The target is toxin RelE from an unclassified Candidatus Heimdallarchaeota.

Target sequence: MVKNHEFEVFLLPIASKELERLPKKIQKQIKDFLKNLNQPLLVSSRKLKGADDTYRVRIGDYRVLYKIYFEENIVVIIKIAHRKHAYK

Starting nanobody, numbered sequentially: QVQLVESVGGLVQPGDSLRLSCAASGPTFSDYSFAWFRQVPGKEREFVSHIARDGSIDYADSVEGRFTISRDSAKRTVYLQMNTLAPEDTAAYYCAATPLYLLNPDTGRLYSSWGQGTLVTVSS

Co-folded model of the target and the binder:
């Protein structure tokens, strides 16, 4: 596959600290998913209303919030939270 | 902001080893990811290696098995051990740092701090 439009993916410091607190198995599951966001248009996720290019996806009991910056070819991981606390 | 200073490089023969160090000053060494890049004059900067804040390590294919990145939080220093050096390893080597957790560490645009660079020459 040609990767002419591959995005760079990174976690904000706060999100990376949230990830570090999770069990190692869950950290791996989330990191494996995040690697697919280098081609974010191929990923199935829910776009949030009222926020520009912001998406939410469920991974097990966790939700991951991310934003796509199409002009910069960047995906920013904003928040990782257990789904019981995601509405706070 | 972290400030980075590389050790003095050197002139070595093919097959030799050399260890570079990068001293990092600032209050939050353990919150940063670090990388080494290299550049031959007239060419684009090339990724060499990366060590993430959680200890995950990446290498460019051209150096894997020969180079080792490591860090020492007590000394606030990042190292690049370069073994089995060849003429194609001749370059200016730069250490770089970012507070971000990068899933794609091989491009330089998301590194916010850079060292001055140090020259490594492997005679042909």
């Amino acid at each position: 596959m040609v990767k002419n439009h591959e995005f760079e993916v990174f976690l904000l410091p706060i999100a990376s600290k949230e990830l570090e607190r999770l069990p190692k198995k869950i950290q791996k599951q989330i990191k494996d998913f995040l690697k697919n966001l280098n081609q974010p248009l191929l990923v199935s996720s829910r776009k949030l209303k009222g926020a520009d290019d912001t998406y939410r996806v469920r991974i097990g009991d966790y939700r991951v919030l991310y934003k796509i910056y199409f002009e910069e070819n960047i995906v920013v991981i904003i928040k990782i939270a257990h789904r019981k606390h995601a509405y706070k | 902001q972290v400030q980075l200073v590389e050790s003095v490089g050197g002139l070595v023969q093919p097959g030799d080893s050399l260890r570079l160090s990068c001293a990092a000053s600032g209050p939050t060494f353990s919150d940063y990811s670090f990388a080494w890049f290299r550049q031959v004059p007239g060419k684009e900067r090339e990724f060499v290696s990366h060590i993430a804040r959680d200890g995950s390590i990446d290498y460019a294919d051209s150096v894997e098995g020969r180079f080792t990145i490591s860090r020492d939080s007590a000394k606030r220093t990042v190292y690049l051990q370069m073994n089995t050096l060849a003429p194609e390893d001749t370059a200016a080597y730069y250490c770089a740092a970012t507070p971000l957790y990068l899933l794609n560490p091989d491009t330089g645009r998301l590194y916010s701090s850079w060292g001055q660079g140090t020259l490594v020459t492997v005679s042909s």

The structures and binding effects described here were computed, not measured.

## Candidate 1

L103I + D106G + T107S altered the binder's CDR3. Leu103 had paired its backbone with target Val9 and packed against Val9, Leu34 and Lys35, Thr107 had hydrogen-bonded to target Glu8, and Asp106 had no stable contact. Predicted binding improved, and all three mutations were carried forward. Ile103 added target Leu11, Ser107 kept the hydrogen bond, and binder Arg53 moved off the like-charged target Lys17. Better hydrophobic packing may have helped, though no mutation was tested alone.

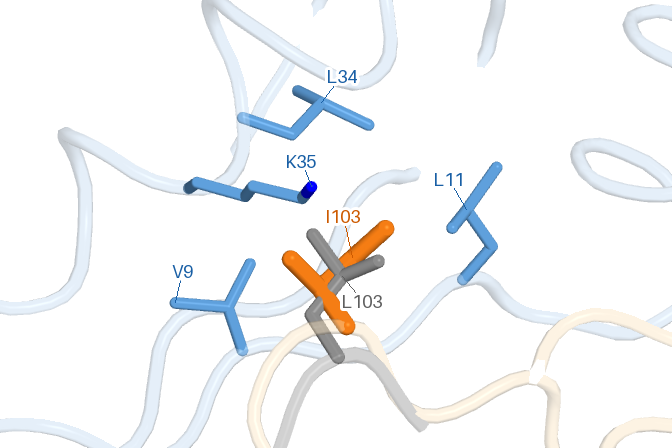
L103I with target Val9, Leu11, Leu34 and Lys35 (old side chain gray, new orange, target blue). Each close-up shows one of several predicted models, with close polar atoms joined by dashes; some don't hold up in repeat predictions, and the text doesn't count them.

## Candidate 2

I103L + L110V changed Ile103, in the target's Val9 patch, and Leu110, which lay against target Glu8 and Phe10. The modelled complex bound far less tightly than the best design so far. Leu103 traded target Lys35 for Lys31, binder Tyr101 lost its hold on Lys31, and Val110 kept leucine's partners. Leucine at 103 may have crowded the tyrosine.

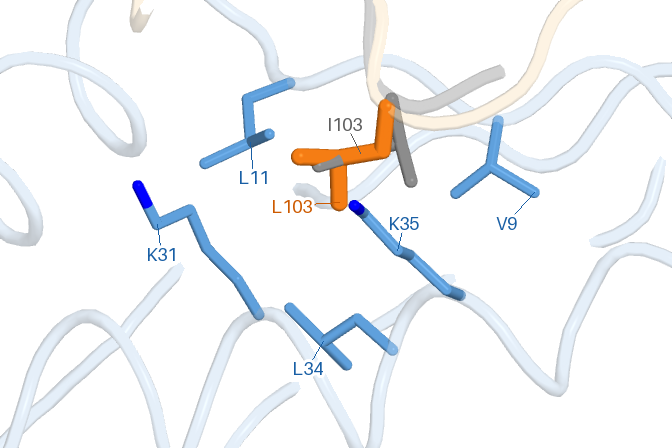
I103L with target Val9, Leu11, Lys31, Leu34 and Lys35.

## Candidate 3

P99L + I103L + N104R replaced Pro99, which grazed target Pro13, along with Ile103 and Asn104, which hydrogen-bonded to the backbone of target Phe7 and Val9. The prediction was an impairment. Leu99 made no lasting contact, and Leu103 again reached target Lys31. Arg104 spread toward target Lys35 and Asn38 but lost Phe7, suggesting that extra reach could not replace asparagine's compact fit.

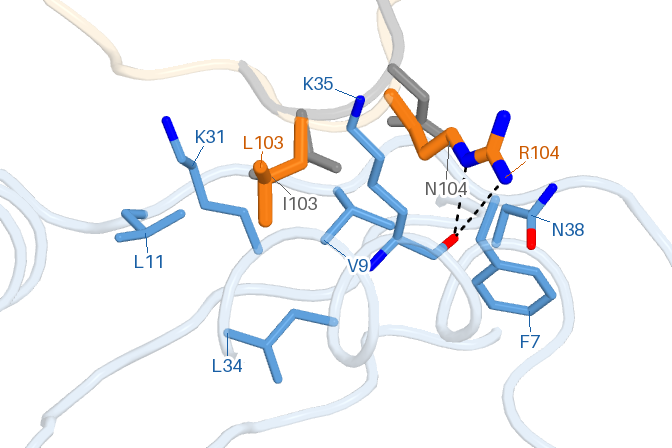
I103L + N104R with target Phe7, Val9, Leu11, Lys31, Leu34, Lys35 and Asn38.

## Candidate 4

In S56Q + Y101W + S107R, Ser56 had brushed target Lys31 and Ser107 had bonded to target Glu8. Tyr101 had paired its backbone with target Leu11, packed against Leu11, Ser16 and Lys31, and hydrogen-bonded to Lys31. Computed binding worsened. Trp101 left Lys31 for target Leu19 and Glu20, Arg107 merely rested on Glu8, and Gln56 grazed target Lys35. The lost hydrogen bonds were a likely cost.

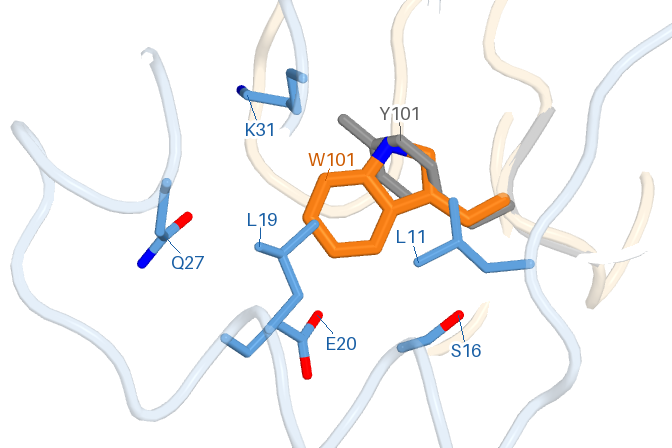
Y101W with target Leu11, Ser16, Leu19, Glu20, Gln27 and Lys31.

## Candidate 5

S56D + L100G + L102V changed Ser56, near target Lys31, and two leucines packed on target Phe10. The variant was predicted to bind about as tightly as the best design so far and was not kept. Val102 stayed on Phe10, Gly100 only skimmed the surface, and Asp56 formed a salt bridge with Lys31. That bridge may have offset lost packing.

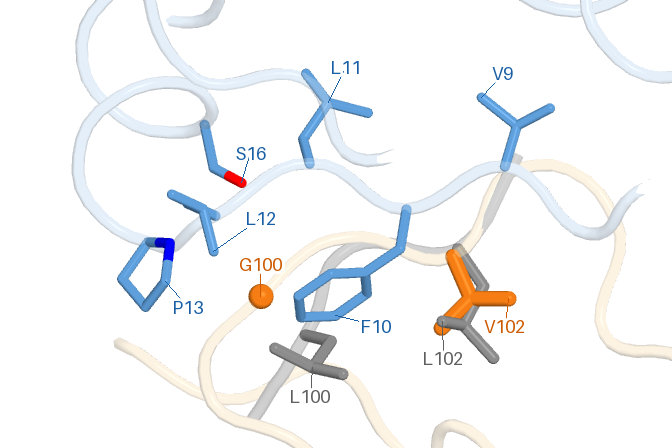
L100G + L102V with target Val9, Phe10, Leu11, Leu12, Pro13 and Ser16.

## Candidate 6

R53Y + L102S + I103T replaced CDR2's Arg53, which bonded to target Ser16 and Glu20, and the nonpolar residues on target Phe10 and Val9. A severe impairment was predicted. No reliable binding geometry emerged, plausibly because small polar side chains suited these hydrophobic surfaces poorly.

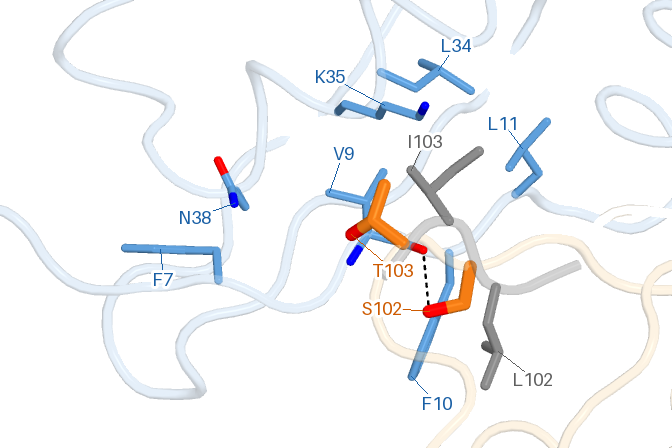
L102S + I103T with target Phe7, Val9, Phe10, Leu11, Leu34, Lys35 and Asn38.

## Candidate 7

S56E + N104D + R109V changed Ser56, the backbone-binding Asn104, and Arg109. The arginine had formed a salt bridge with target Glu8, packed on Ile74 and bonded to the backbone of Glu72 and Asn73. Predicted binding fell sharply. Glu56 paired with target Lys31, but Val109 lost contact, and Asp104 sat near the like-charged target Glu6. Losing hydrogen-bond donors on this acidic surface probably outweighed the new bridge.

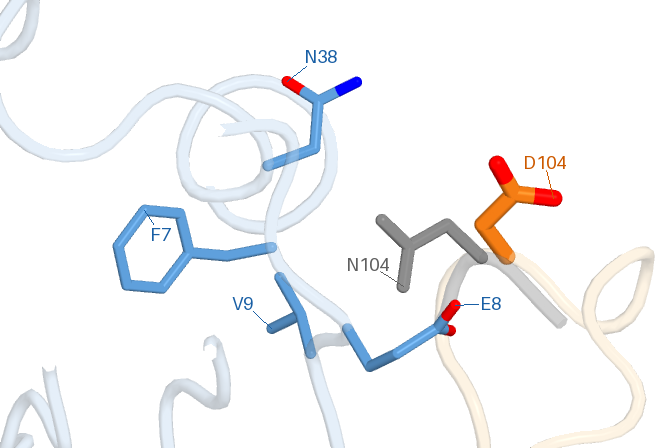
N104D with target Phe7, Glu8, Val9 and Asn38.

## Candidate 8

Y101V + N104Q + R109P replaced the side chains bonded to target Lys31, the Phe7 and Val9 backbone, and Glu8, respectively. The computed complex was far weaker than the best design so far. Its arrangement was too uncertain to read, and the simultaneous disruption of these polar anchors was a likely cause.

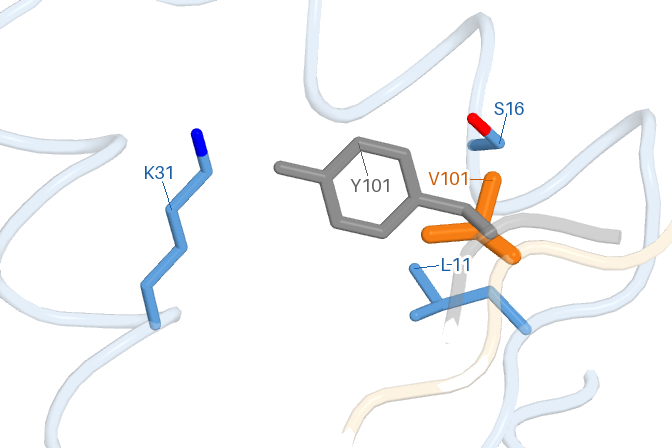
Y101V with target Leu11, Ser16 and Lys31.

## Candidate 9

S30D + R53Q + P99Q changed CDR1's Ser30, which had no regular partner, Arg53, bonded to target Ser16 and Glu20, and Pro99, beside target Pro13. The prediction was an improvement, and all three were retained. Neither Asp30 nor Gln53 held a contact, and Gln99 only grazed Pro13, so direct contacts did not explain the gain. A more negative binder may have suited this lysine-rich target.

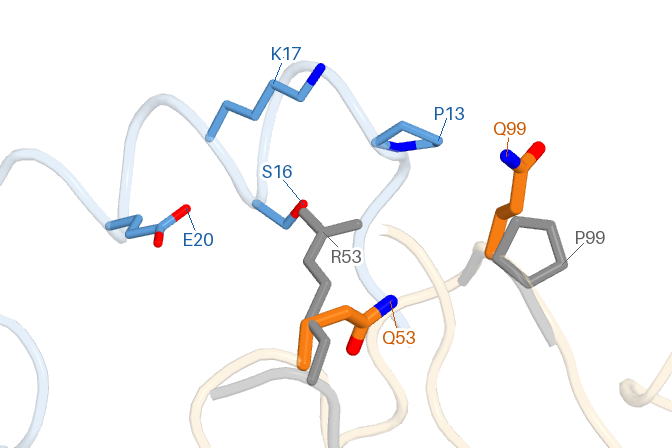
R53Q + P99Q with target Pro13, Ser16, Lys17 and Glu20.

## Candidate 10

I103L + N104Y altered the adjacent residues that gripped target Val9. Modelled binding worsened greatly. Leu103 kept its backbone pairing and added target Lys31, while Tyr104 packed on target Val9, Lys35 and Asn38 without asparagine's hydrogen bonds. Bulk was apparently a poor substitute for those bonds, although the leucine may have shared the blame.

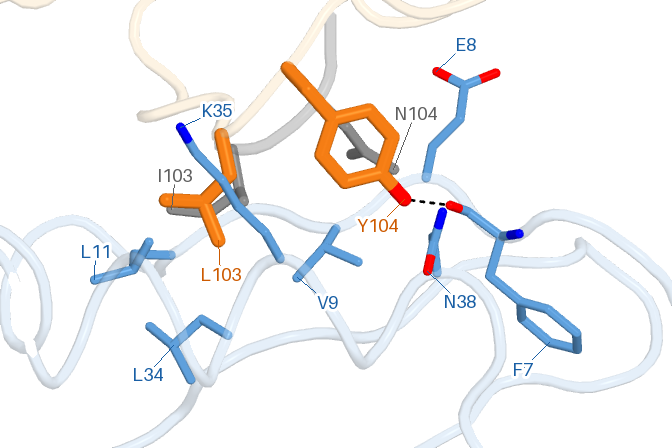
I103L + N104Y with target Phe7, Glu8, Val9, Leu11, Leu34, Lys35 and Asn38.

## Candidate 11

L100R + L102R + N104G replaced both leucines on target Phe10 and the asparagine bonded to the target's backbone. The variant was expected to bind far less tightly than the best design so far. Arg100 stayed on Phe10, Arg102 left it for a salt bridge with target Glu8, and Gly104 lost contact. Binder Tyr101 also released target Lys31. The added charge pairing seemed unable to repay these losses.

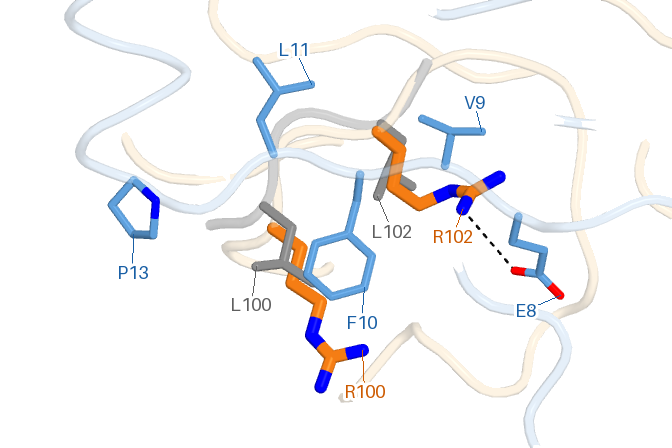
L100R + L102R with target Glu8, Val9, Phe10, Leu11 and Pro13.

## Candidate 12

S56T + D58T changed two CDR2 residues that by then had no consistent contact with the target. Improved binding was predicted, and both mutations were adopted. Thr56 lightly touched target Lys31, Thr58 stayed clear, and binder Tyr101 came off target Ser16. These contacts left the gain unexplained, though threonine's preference for β-strands may have steadied the binder.

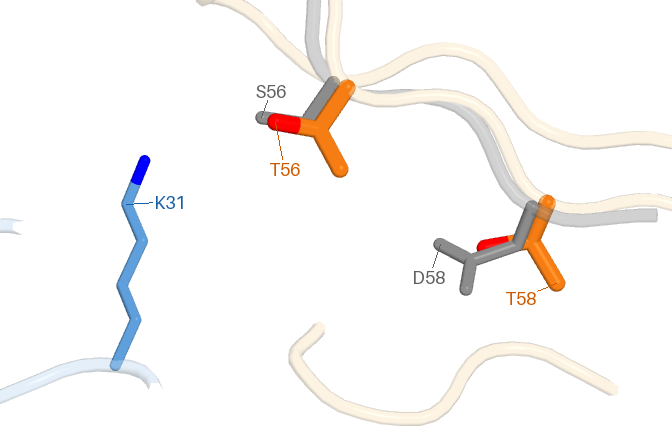
S56T + D58T with target Lys31.

## Candidate 13

L100F + Y101F + I103D changed Leu100, now on target Phe10 and Leu12, Tyr101, bonded to target Lys31, and Ile103, in the Val9 patch. Computed binding deteriorated badly. The variant could not be placed reliably on the target. Putting a charge among nonpolar residues was a likely penalty, perhaps compounded by losing the tyrosine hydroxyl.

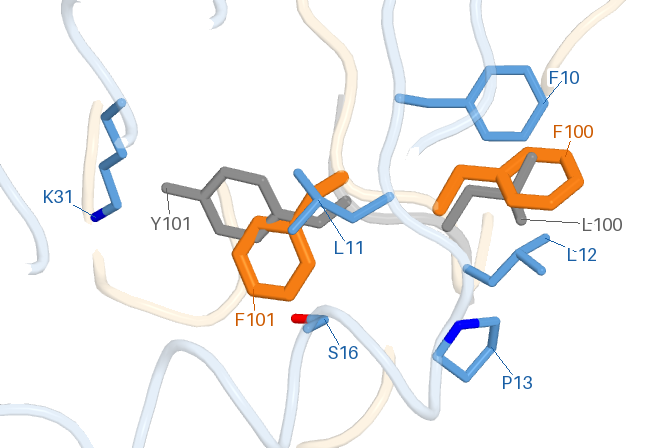
L100F + Y101F, overlaid on the earlier design's pose, with target Phe10, Leu11, Leu12, Pro13, Ser16 and Lys31.

## Candidate 14

L102E + R109K replaced Leu102, on target Phe10, and Arg109, which linked target Glu8 to the Glu72 and Asn73 backbone. The predicted complex was much weaker than the best design so far. Glu102 still touched Phe10 but brought negative charge close to Glu8. Lys109 bonded to Glu72 and packed on target Ile74, yet lost Glu8 and Asn73, suggesting that arginine's forked tip mattered beyond its charge.

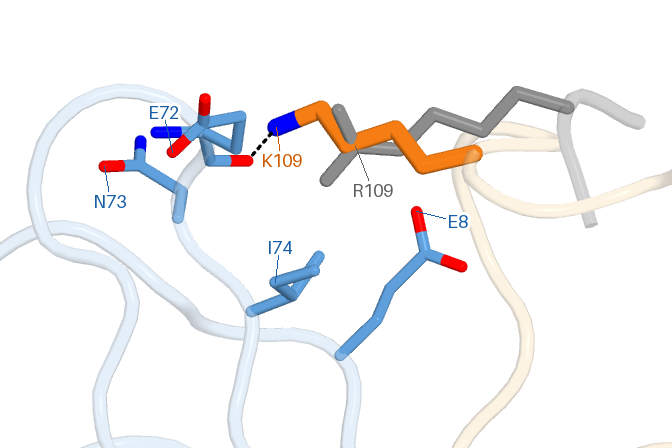
R109K with target Glu8, Glu72, Asn73 and Ile74.

## Candidate 15

D31N + Y101I changed the binder's Asp31, which by then formed a salt bridge with target Lys17, and Tyr101, which held target Leu11 and Lys31. A large impairment was predicted. Asn31 lost contact, while Ile101 kept the Leu11 pairing and touched target Ser16 but missed Lys31. Releasing either lysine could have contributed.

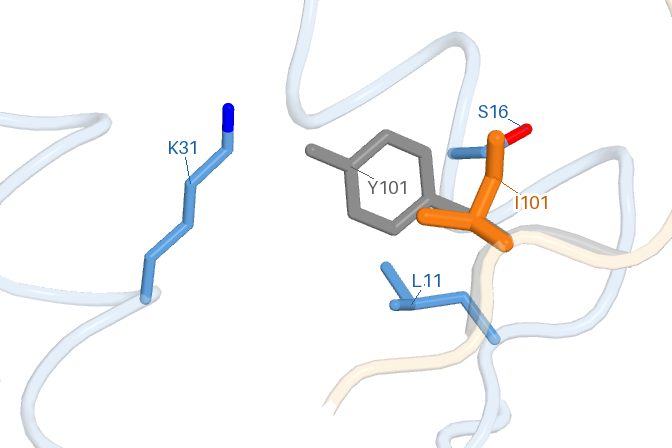
Y101I with target Leu11, Ser16 and Lys31.

## Candidate 16

D31T + D54L + Y101V replaced binder Asp31, paired with target Lys17, and Asp54 and Tyr101, both bonded to target Lys31. Predicted binding dropped steeply. Thr31 disengaged, Leu54 packed against target Lys17 and Glu20, and Val101 stayed on target Leu11 without reaching Lys31. Nonpolar contact probably could not replace the lysines' polar partners.

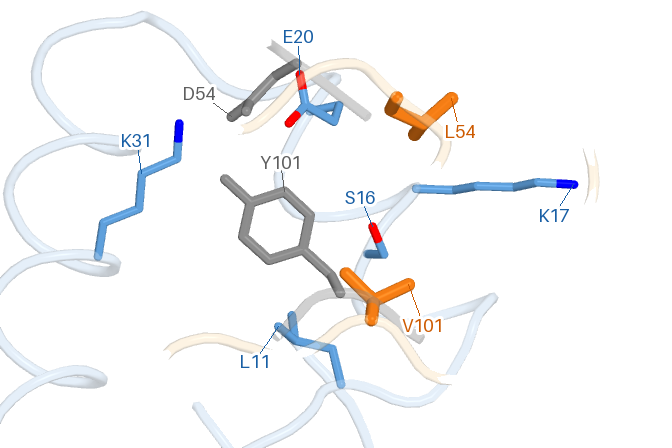
D54L + Y101V with target Leu11, Ser16, Lys17, Glu20 and Lys31.

## Overall design and guidance

Candidate 12 was the best overall, carrying S30D + R53Q + S56T + D58T + P99Q + L103I + D106G + T107S. It had a confidently modelled interface and far better predicted binding than the starting nanobody.

Final sequence: QVQLVESVGGLVQPGDSLRLSCAASGPTFDDYSFAWFRQVPGKEREFVSHIAQDGTITYADSVEGRFTISRDSAKRTVYLQMNTLAPEDTAAYYCAATQLYLINPGSGRLYSSWGQGTLVTVSS

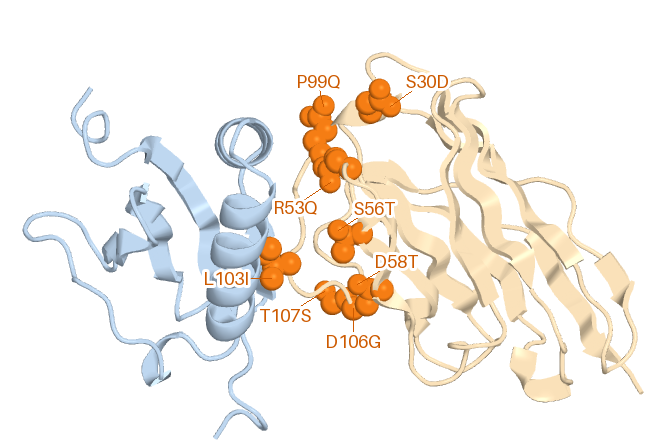
The final complex, with target in pale blue, binder in pale orange and side chains changed from the start as orange spheres.

The predictions favored a CDR3 lying along the target's Glu8 to Leu11 strand, with binder positions 101 and 103 pairing backbone to backbone with Leu11 and Val9. Isoleucine was preferred at 103, with nonpolar cover for target Phe10 from 100, 102 and 110. Smaller residues at 100 and 102 were tolerated in a candidate that also gained a salt bridge.

Around this core, the favored binder residues were Tyr101 and Asp54 for target Lys31, Asp31 for target Lys17, Asn104 for the exposed target backbone, and Ser107 and Arg109 for target Glu8. Gains also came from peripheral changes, mostly in CDR1 and CDR2, for less clear reasons.

The predictions argued against polar or charged residues at 102 and 103, acidic residues near target Glu6 and Glu8, and replacing Tyr101, Asn104 or Arg109. Because mutations always came in groups, each single-position preference remained an inference.